Designing a minibinder against a bacterial isochorismatase-like protein

The binder covers a surface of helices and loops on a bacterial isochorismatase-like domain-containing protein. Exposed prolines, leucines and aromatic rings lie there among lysines and other polar side chains. The binder is a helical protein of 66 residues that meets this surface with its first, third and fourth helices.

Target sequence: MWNNIKIENLLYLVIDMQDKFYPLIPSNVLKQARKNVLTTIQMFGDLKIPMIGTEHYVKGLGHTDNEICKIWKGDAFTDKVTFSCFKNLDFKDNLKKYGRKIVVVSGLETHICVLQTVIDLLSDNYHVIVLKDACVSSTKLKWENGLALMEKAGAYVMSTETLLFYLLQRVDRSEFKTLVKLLKDAQNF

Starting binder: VEDPFDEIYRLIKRNDIAGIREFLRREGERFPQAAFLALIALSKLEAQRAAGSAESEDEAYLRALQ

Predicted complex (target, then binder):
Amino acid sequence: MWNNIKIENLLYLVIDMQDKFYPLIPSNVLKQARKNVLTTIQMFGDLKIPMIGTEHYVKGLGHTDNEICKIWKGDAFTDKVTFSCFKNLDFKDNLKKYGRKIVVVSGLETHICVLQTVIDLLSDNYHVIVLKDACVSSTKLKWENGLALMEKAGAYVMSTETLLFYLLQRVDRSEFKTLVKLLKDAQNF
Amino acid sequence: VEDPFDEIYRLIKRNDIAGIREFLRREGERFPQAAFLALIALSKLEAQRAAGSAESEDEAYLRALQ
């Protein structure tokens, strides 16, 4: 799979990053994961990697995080009541339209909607990269369990930084300056 | 009558374990989606209490994420 991890093969999926869910996650953990999602959206937008996203039960949980929406380059988020995004027919059709074979996944909760989506993607012959530091659950234990199950199922589990540097490959791309700026801003100077 | 999602959201923000349990008992069958949020919140709060403090549990989680 590593030989196929290239910009032209990737699609980014952001799962259920809704403001009303945020109090269910420890605030320091959420803050870090949210920064990683925003960094990935900015970088993938610059690299022209397509992005799609979901919202779980908008009637009760409302819409996606406003800071994500401000920089979002994808279509409207798909409202779902299924835990797996792949069980929603509109989502499945939207995913297939892009023709990308590798899905990079961020969102919440790691052990529920993320896990079930990843399992369904793998079963439908997608390759999956899970950004461990851009996925969260309400507890560390649930987060670890979700990651371990996805890795055992065949997903590649890695940090956001690992994937971004792997895609850039060289320091003399214009996108490298953007990544350094985003990583510097996250260091609380 | 307060919207059950607004009620559970307020209880979660206050870390009101007893209030969340009472919400589950009173409204859980009528509003299973809000009950789901209540259960998630209890899971987080009980993990923090078992670790001895919210700060200790949350810092260990952050370190593992980083």

Binder helix 1 lies against target Lys20, Pro23 and Leu24, and helix 3 crosses Phe21, Leu61 and Phe83. Helix 4 runs between target Pro26, Val29 and Gln32 on one side and Thr139, Lys140 and Trp143 on the other. Nothing here is measured at the bench; both the structures and the effects on binding are computed predictions. Each variant is made from, and compared with, the best design so far, which I call the template.

1. Leu37Met changes a helix 3 leucine that rests against target Phe21 and Leu61. Under this variant, interaction with the target is predicted to be essentially unaffected, so the template stays. The methionine keeps Leu61 and trades Phe21 for Leu24, suggesting that one flexible hydrophobic side chain can stand in for another here.

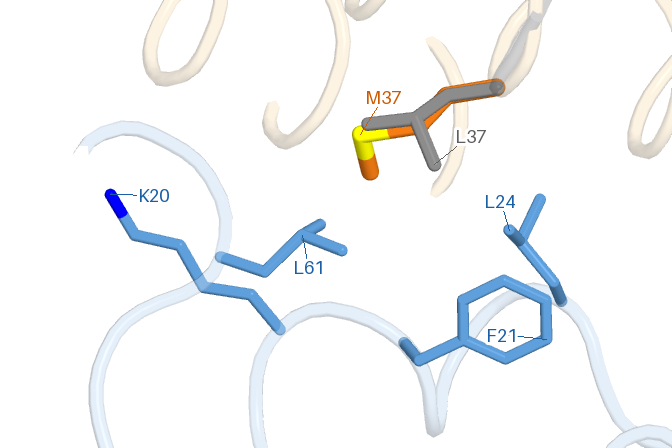
Leu37Met, with the old side chain in gray, the new one in orange, and target Lys20, Phe21, Leu24 and Leu61 in blue. In every panel, a dashed line is a polar contact in that particular model; some don't hold up in repeat predictions, and the text doesn't count them.

2. Tyr61Asp replaces a helix 4 ring that sits among target Pro26, Val29, Thr139, Lys140 and Trp143 and hydrogen bonds to the Ser137 backbone. For this binder, predicted association is strongly disfavored relative to the template, and the change is dropped. The binder can no longer be placed reliably on the target. A short, charged aspartate probably leaves this largely nonpolar space unfilled and is costly to bury.

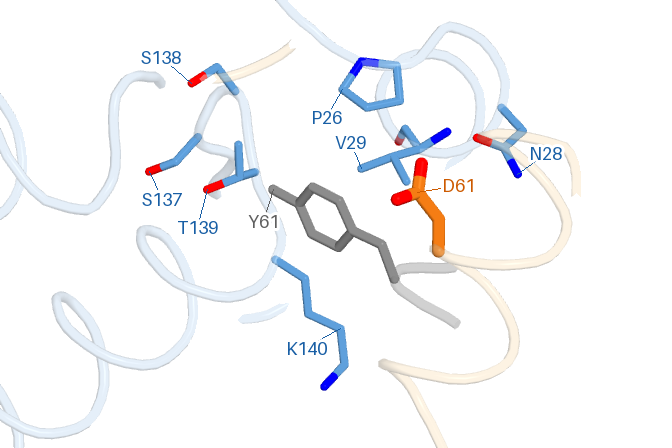
Tyr61Asp laid onto the earlier design's pose, near target Pro26, Val29, Ser137, Thr139 and Lys140.

3. Lys13Pro, Lys44Arg and Leu65Pro come together. In helix 1, Lys13 touches target Pro23; in helix 3, Lys44 bonds to the Pro23 backbone and lies along Leu24, Ile25, Pro26 and Ser138; in helix 4, Leu65 meets Val29, Gln32, Asp133 and Trp143. If all three are introduced, binding is expected to weaken, so none is kept. The pose is too uncertain to read contacts from. Prolines may well disturb the two helices, but their effect cannot be separated from the arginine's.

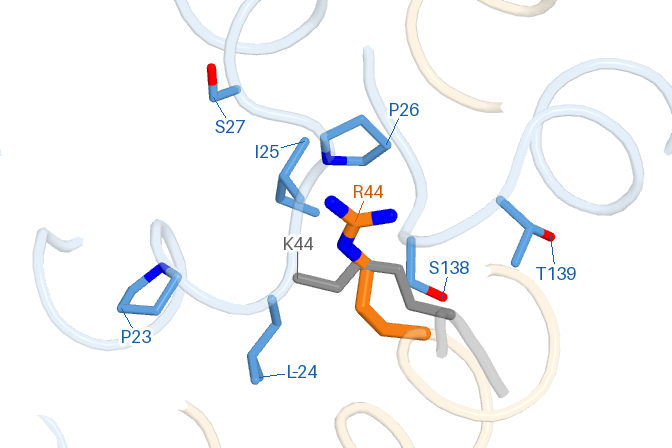
Lys44Arg beside target Pro23, Leu24, Ile25, Pro26 and Ser138.

4. Ala60Glu alters a helix 4 alanine that only grazes target Lys140. The modelled interaction is about the same under this variant, and the template stands. Despite its complementary charge, the glutamate also just brushes the lysine, while binder Lys13 loses touch with target Pro23.

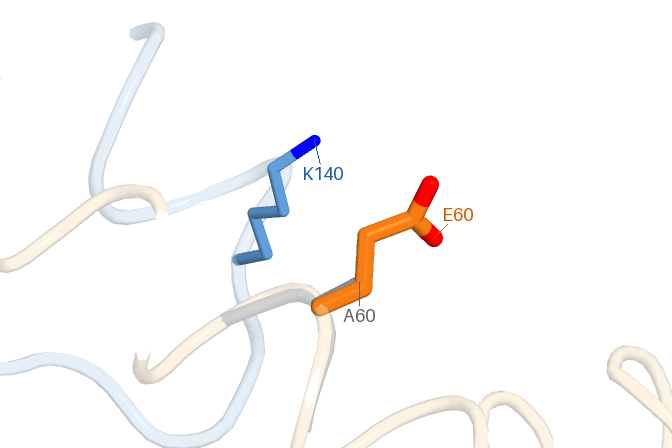
Ala60Glu beside target Lys140.

5. Ile12Asn puts an amide in helix 1 where isoleucine leans on target Pro23 and Leu24. For the binder carrying it, predicted association is strongly favored, and it becomes the template. Asn12 keeps Leu24 and hydrogen bonds to the Pro23 backbone. Among other shifts, binder Tyr9 gains a bond to the target Lys20 backbone, and binder Ser43 one to Ser138. The likely lesson is that this hydrophobic-looking patch exposes a backbone carbonyl, which asparagine can satisfy and isoleucine cannot.

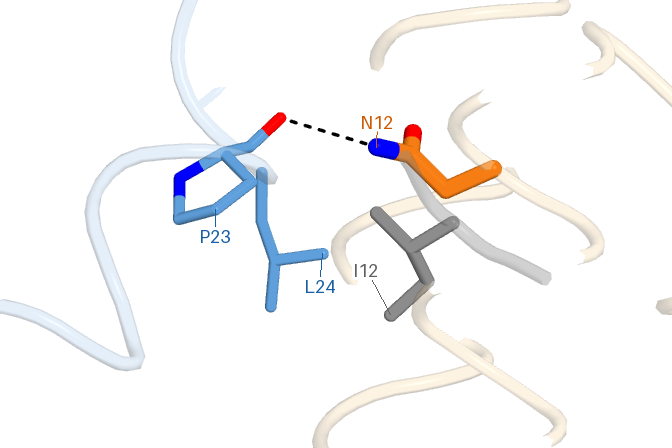
Ile12Asn with target Pro23 and Leu24.

6. Leu37Phe enlarges the helix 3 leucine, which now touches target Leu24 and Leu61. If the ring is introduced, binding is predicted to weaken, so leucine stays. Phenylalanine adds contacts with target Lys20 and Phe21, but binder Phe5 loses Gly60, Ile40 loses Phe21, and Ser43 loses its bond to Ser138. The rigid ring seems to find room at its neighbors' expense.

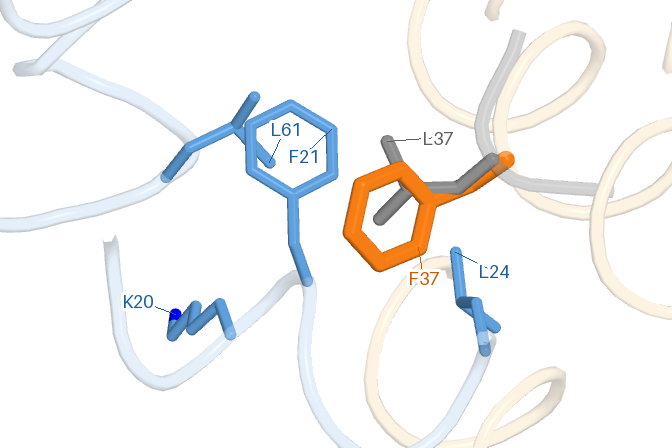
Leu37Phe among target Lys20, Phe21, Leu24 and Leu61.

7. Tyr61Leu puts an aliphatic side chain in place of the ring held between target Pro26, Val29, Thr139, Lys140 and Trp143. Under this variant, the computed interaction is strongly disfavored, and tyrosine is retained. Leu61 makes no lasting contact with the target, and binder Asp58 and Leu62 both let go of target Asn28. Hydrophobicity alone appears insufficient; seating helix 4 probably takes the reach and flat face of a ring.

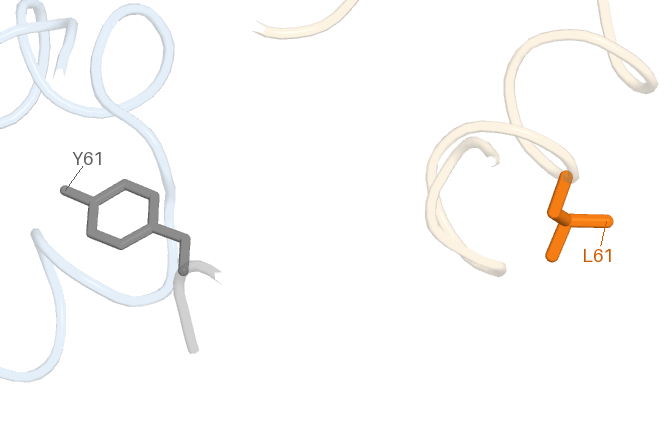
Tyr61Leu, with the previous binder laid onto the variant's pose.

8. Tyr9Trp, Lys44Gln and Leu65Asn alter all three contacting helices. Binder Tyr9 bonds to the target Lys20 backbone, Lys44 bonds to the Pro23 backbone and follows Leu24 through Pro26, and Leu65 touches Gln32, Asp133 and Trp143. For this binder, association is predicted to fall far below the template's, and the set is discarded. No dependable pose emerges. Losing nonpolar surface at 44 and 65 could be responsible, as could the extra bulk at 9.

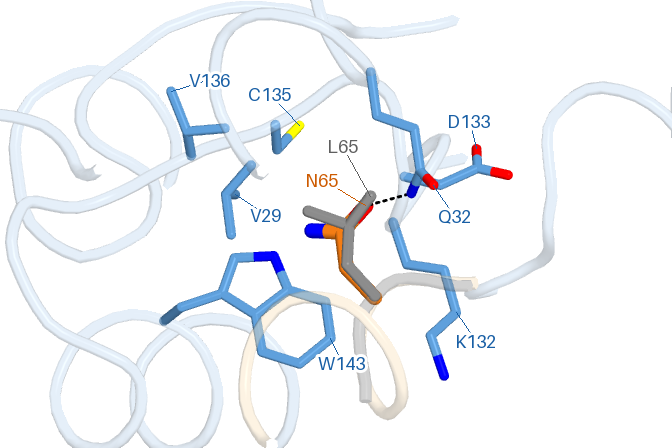
Leu65Asn near target Val29, Gln32, Asp133 and Trp143.

9. Glu57Tyr replaces a helix 4 glutamate that scarcely reaches target Lys140. If it is introduced, binding is expected to improve, and this variant becomes the template. The new tyrosine lies against target Thr139 and hydrogen bonds to the Lys140 backbone, although binder Ser43 loses its bond to Ser138. A nearly idle position apparently gives helix 4 another hold on the target.

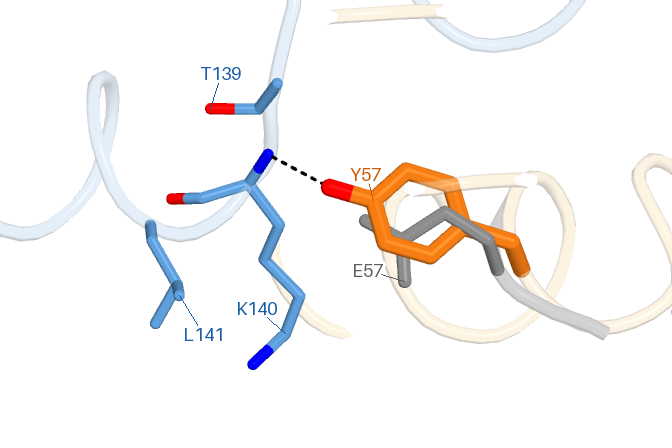
Glu57Tyr with target Thr139, Lys140 and Leu141.

10. Phe5Tyr, Leu37Val and Tyr61Phe are made together. In helix 1, Phe5 touches the target's own Tyr57 and Gly60; binder Leu37 touches Leu24 and Leu61; and binder Tyr61 fills its site by Pro26 and Trp143. Under this variant, the predicted interaction hardly moves, and the template is unchanged. Tyr5 now meets target Gly60 and Leu61, and Val37 keeps only Leu24. Phe61 preserves all the ring's packing without the bond to target Ser137, which suggests that the ring matters more than the hydroxyl, though the three changes could offset one another.

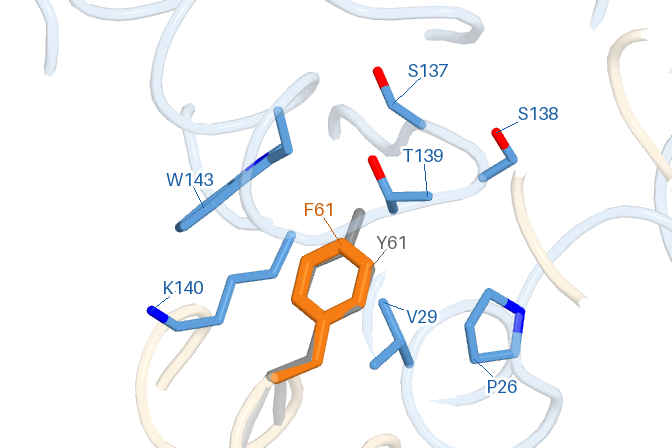
Tyr61Phe among target Pro26, Val29, Ser137, Thr139, Lys140 and Trp143.

11. Ile40Met lengthens a helix 3 side chain that contacts target Leu24 and Glu109. For the binder carrying it, modelled association is on par with the template, and the change is not adopted. Methionine keeps both contacts and also reaches target Phe21 and Ile25. The contacts do not explain why this extra packing brings no clear gain.

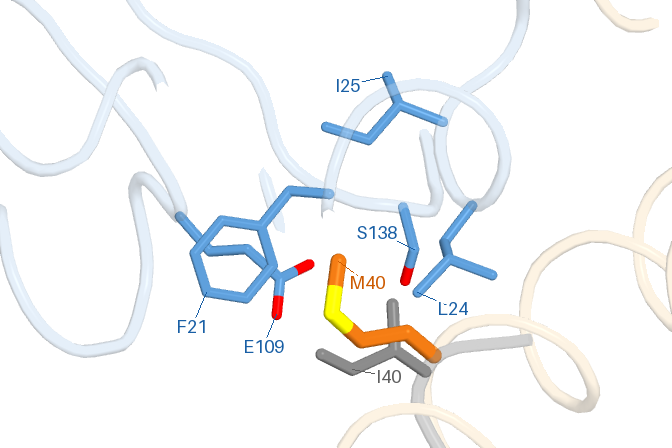
Ile40Met with target Phe21, Leu24, Ile25 and Glu109.

12. Asn12Ile, Ser53Asp and Tyr57Glu combine two reversions with a loop change. Binder Asn12 and Tyr57 bond to the backbone of target Pro23 and Lys140, respectively, while Ser53 has no regular partner on the target. If these changes are introduced, predicted binding weakens sharply, so the template holds. Ile12 touches only target Leu24, Glu57 hardly reaches Lys140, and Asp53 remains unengaged. Loss of the two backbone bonds is the likeliest cause, in line with variants 5 and 9, though the aspartate may contribute.

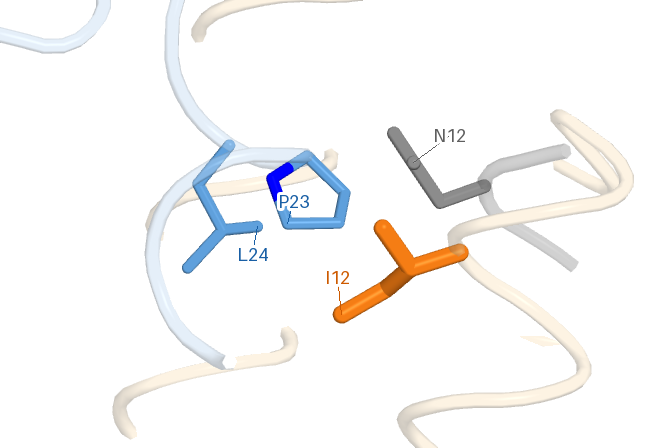
Asn12Ile with target Pro23 and Leu24.

13. Ile40Met, Ala60Glu and Leu65Met come as a set. Binder Ile40 touches target Leu24 and Glu109, Ala60 skims Lys140, and Leu65 meets Gln32, Asp133 and Trp143. Under this variant, interaction is predicted to be favored, and all three changes enter the template. Met40 adds target Phe21 and Ile25, Met65 adds Val29, and Glu60 now forms a salt bridge with Lys140, while binder Ala47 loses Thr139. The changes at 40 and 60 are each neutral alone, but Met65 is not tested by itself, so the gain may depend on the combination.

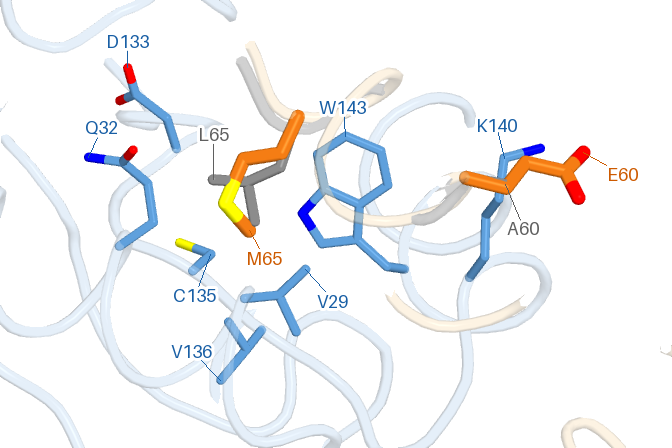
Leu65Met and Ala60Glu with target Val29, Gln32, Asp133, Lys140 and Trp143.

14. Tyr9Met, Tyr57Phe and Met65Arg remove two hydroxyls and add a charge. Binder Tyr9 and Tyr57 bond to the backbone of target Lys20 and Lys140, and Met65 lies against Val29, Gln32, Asp133 and Trp143. For this binder, computed association is disfavored relative to the template, which is kept. Met9 settles on target Pro23 and Leu24 and Phe57 on Pro26 and Thr139, both without backbone bonds. Arg65 bonds to target Gln32 and the backbone of Asp133 and Cys135, while binder Gln66 loses its bond to Gln32. The new bonds may not repay those lost and the cost of partly burying a charge.

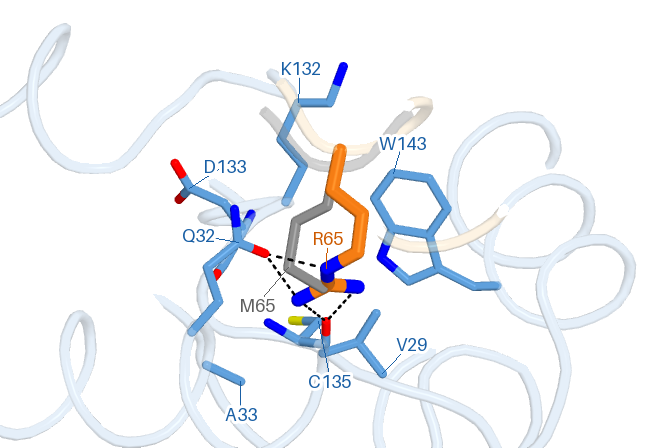
Met65Arg among target Val29, Gln32, Asp133, Cys135 and Trp143.

15. Leu37Val, Asp58Trp and Met65Tyr alter helices 3 and 4. Binder Leu37 touches target Phe21, Leu24 and Leu61; Asp58 touches Pro26 and bonds through its own backbone to Asn28; and Met65 sits by Val29 and Trp143. If the three are introduced, binding is expected to weaken greatly, and none is carried forward. Val37 retains only target Leu24, and Trp58 loses the Asn28 bond, although Tyr65 adds Ala33 and a bond to the Cys135 backbone. Since valine is tolerated in variant 10, I suspect the added bulk on helix 4, but no change is isolated.

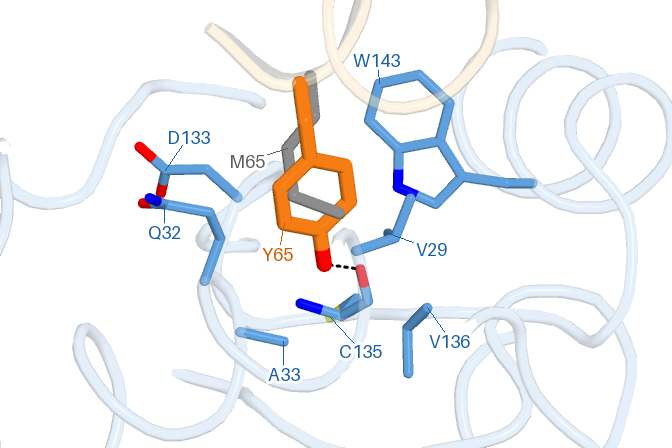
Met65Tyr among target Val29, Gln32, Ala33, Asp133, Cys135 and Trp143.

16. Tyr9Leu, Phe36Leu and Gln48Glu alter helices 1 and 3. Binder Tyr9 touches target Lys20 and Leu24 and bonds to the Lys20 backbone, Phe36 rests on Ile112, and Gln48 just brushes Pro26. Under this variant, the predicted interaction is favored, and it becomes the template. Leu9 lies against target Lys20 and Pro23, Leu36 meets Phe83, and Glu48 makes no persistent contact. Farther away, binder Tyr57 gains target Pro26, and Asp58 gains hydrogen bonds to Asn28. The smaller side chains may let the whole binder seat better, though no single change can take the credit.

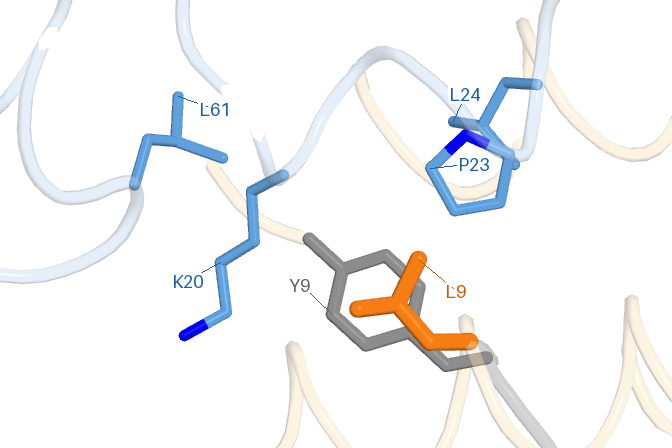
Tyr9Leu with target Lys20, Pro23, Leu24 and Leu61.

Variant 16 is the best design overall, with a confidently modelled interface and predicted binding far better than the starting binder's. It carries Tyr9Leu, Ile12Asn, Phe36Leu, Ile40Met, Gln48Glu, Glu57Tyr, Ala60Glu and Leu65Met.

Final binder: VEDPFDEILRLNKRNDIAGIREFLRREGERFPQAALLALMALSKLEAERAAGSAESYDEEYLRAMQ

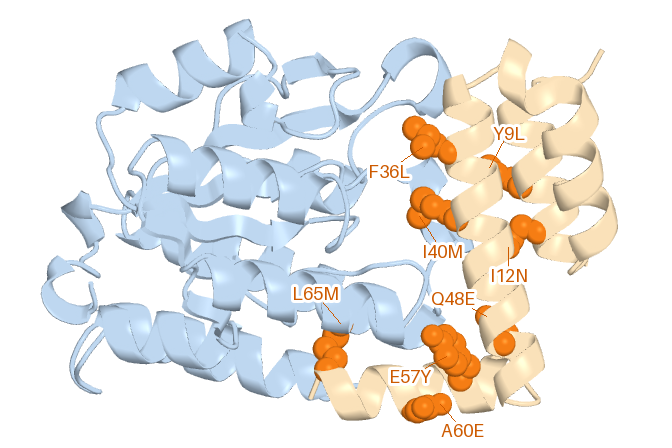
The final complex, with the target in pale blue, the binder in pale orange, and side chains that differ from the start as orange spheres.

Against this target, the predictions favor an aromatic anchor supported by hydrogen bonds to exposed backbone. The anchor is binder position 61, between target Pro26, Val29 and Trp143, where tyrosine serves and phenylalanine appears acceptable. The best-supported gains come from asparagine at 12, bonding to the target Pro23 backbone, and tyrosine at 57, bonding to the Lys140 backbone. Binder Lys44 and Asp58, which bond to target Pro23 and Asn28, seem worth keeping, although they are only ever replaced alongside other changes.

Around these, the predictions favor medium-sized aliphatic side chains: leucine or methionine at 37 and 65, and isoleucine or methionine at 40. Leucines at 9 and 36, and a glutamate at 60 facing target Lys140, are favored only as parts of combinations. The predictions argue against aspartate or leucine at 61 and phenylalanine at 37, and less certainly against prolines in the helices, tryptophan at 9 or 58, and polar or bulky residues at 65. Extra contacts alone are a poor guide here, because a side chain can touch more of the target while its neighbors lose their hold.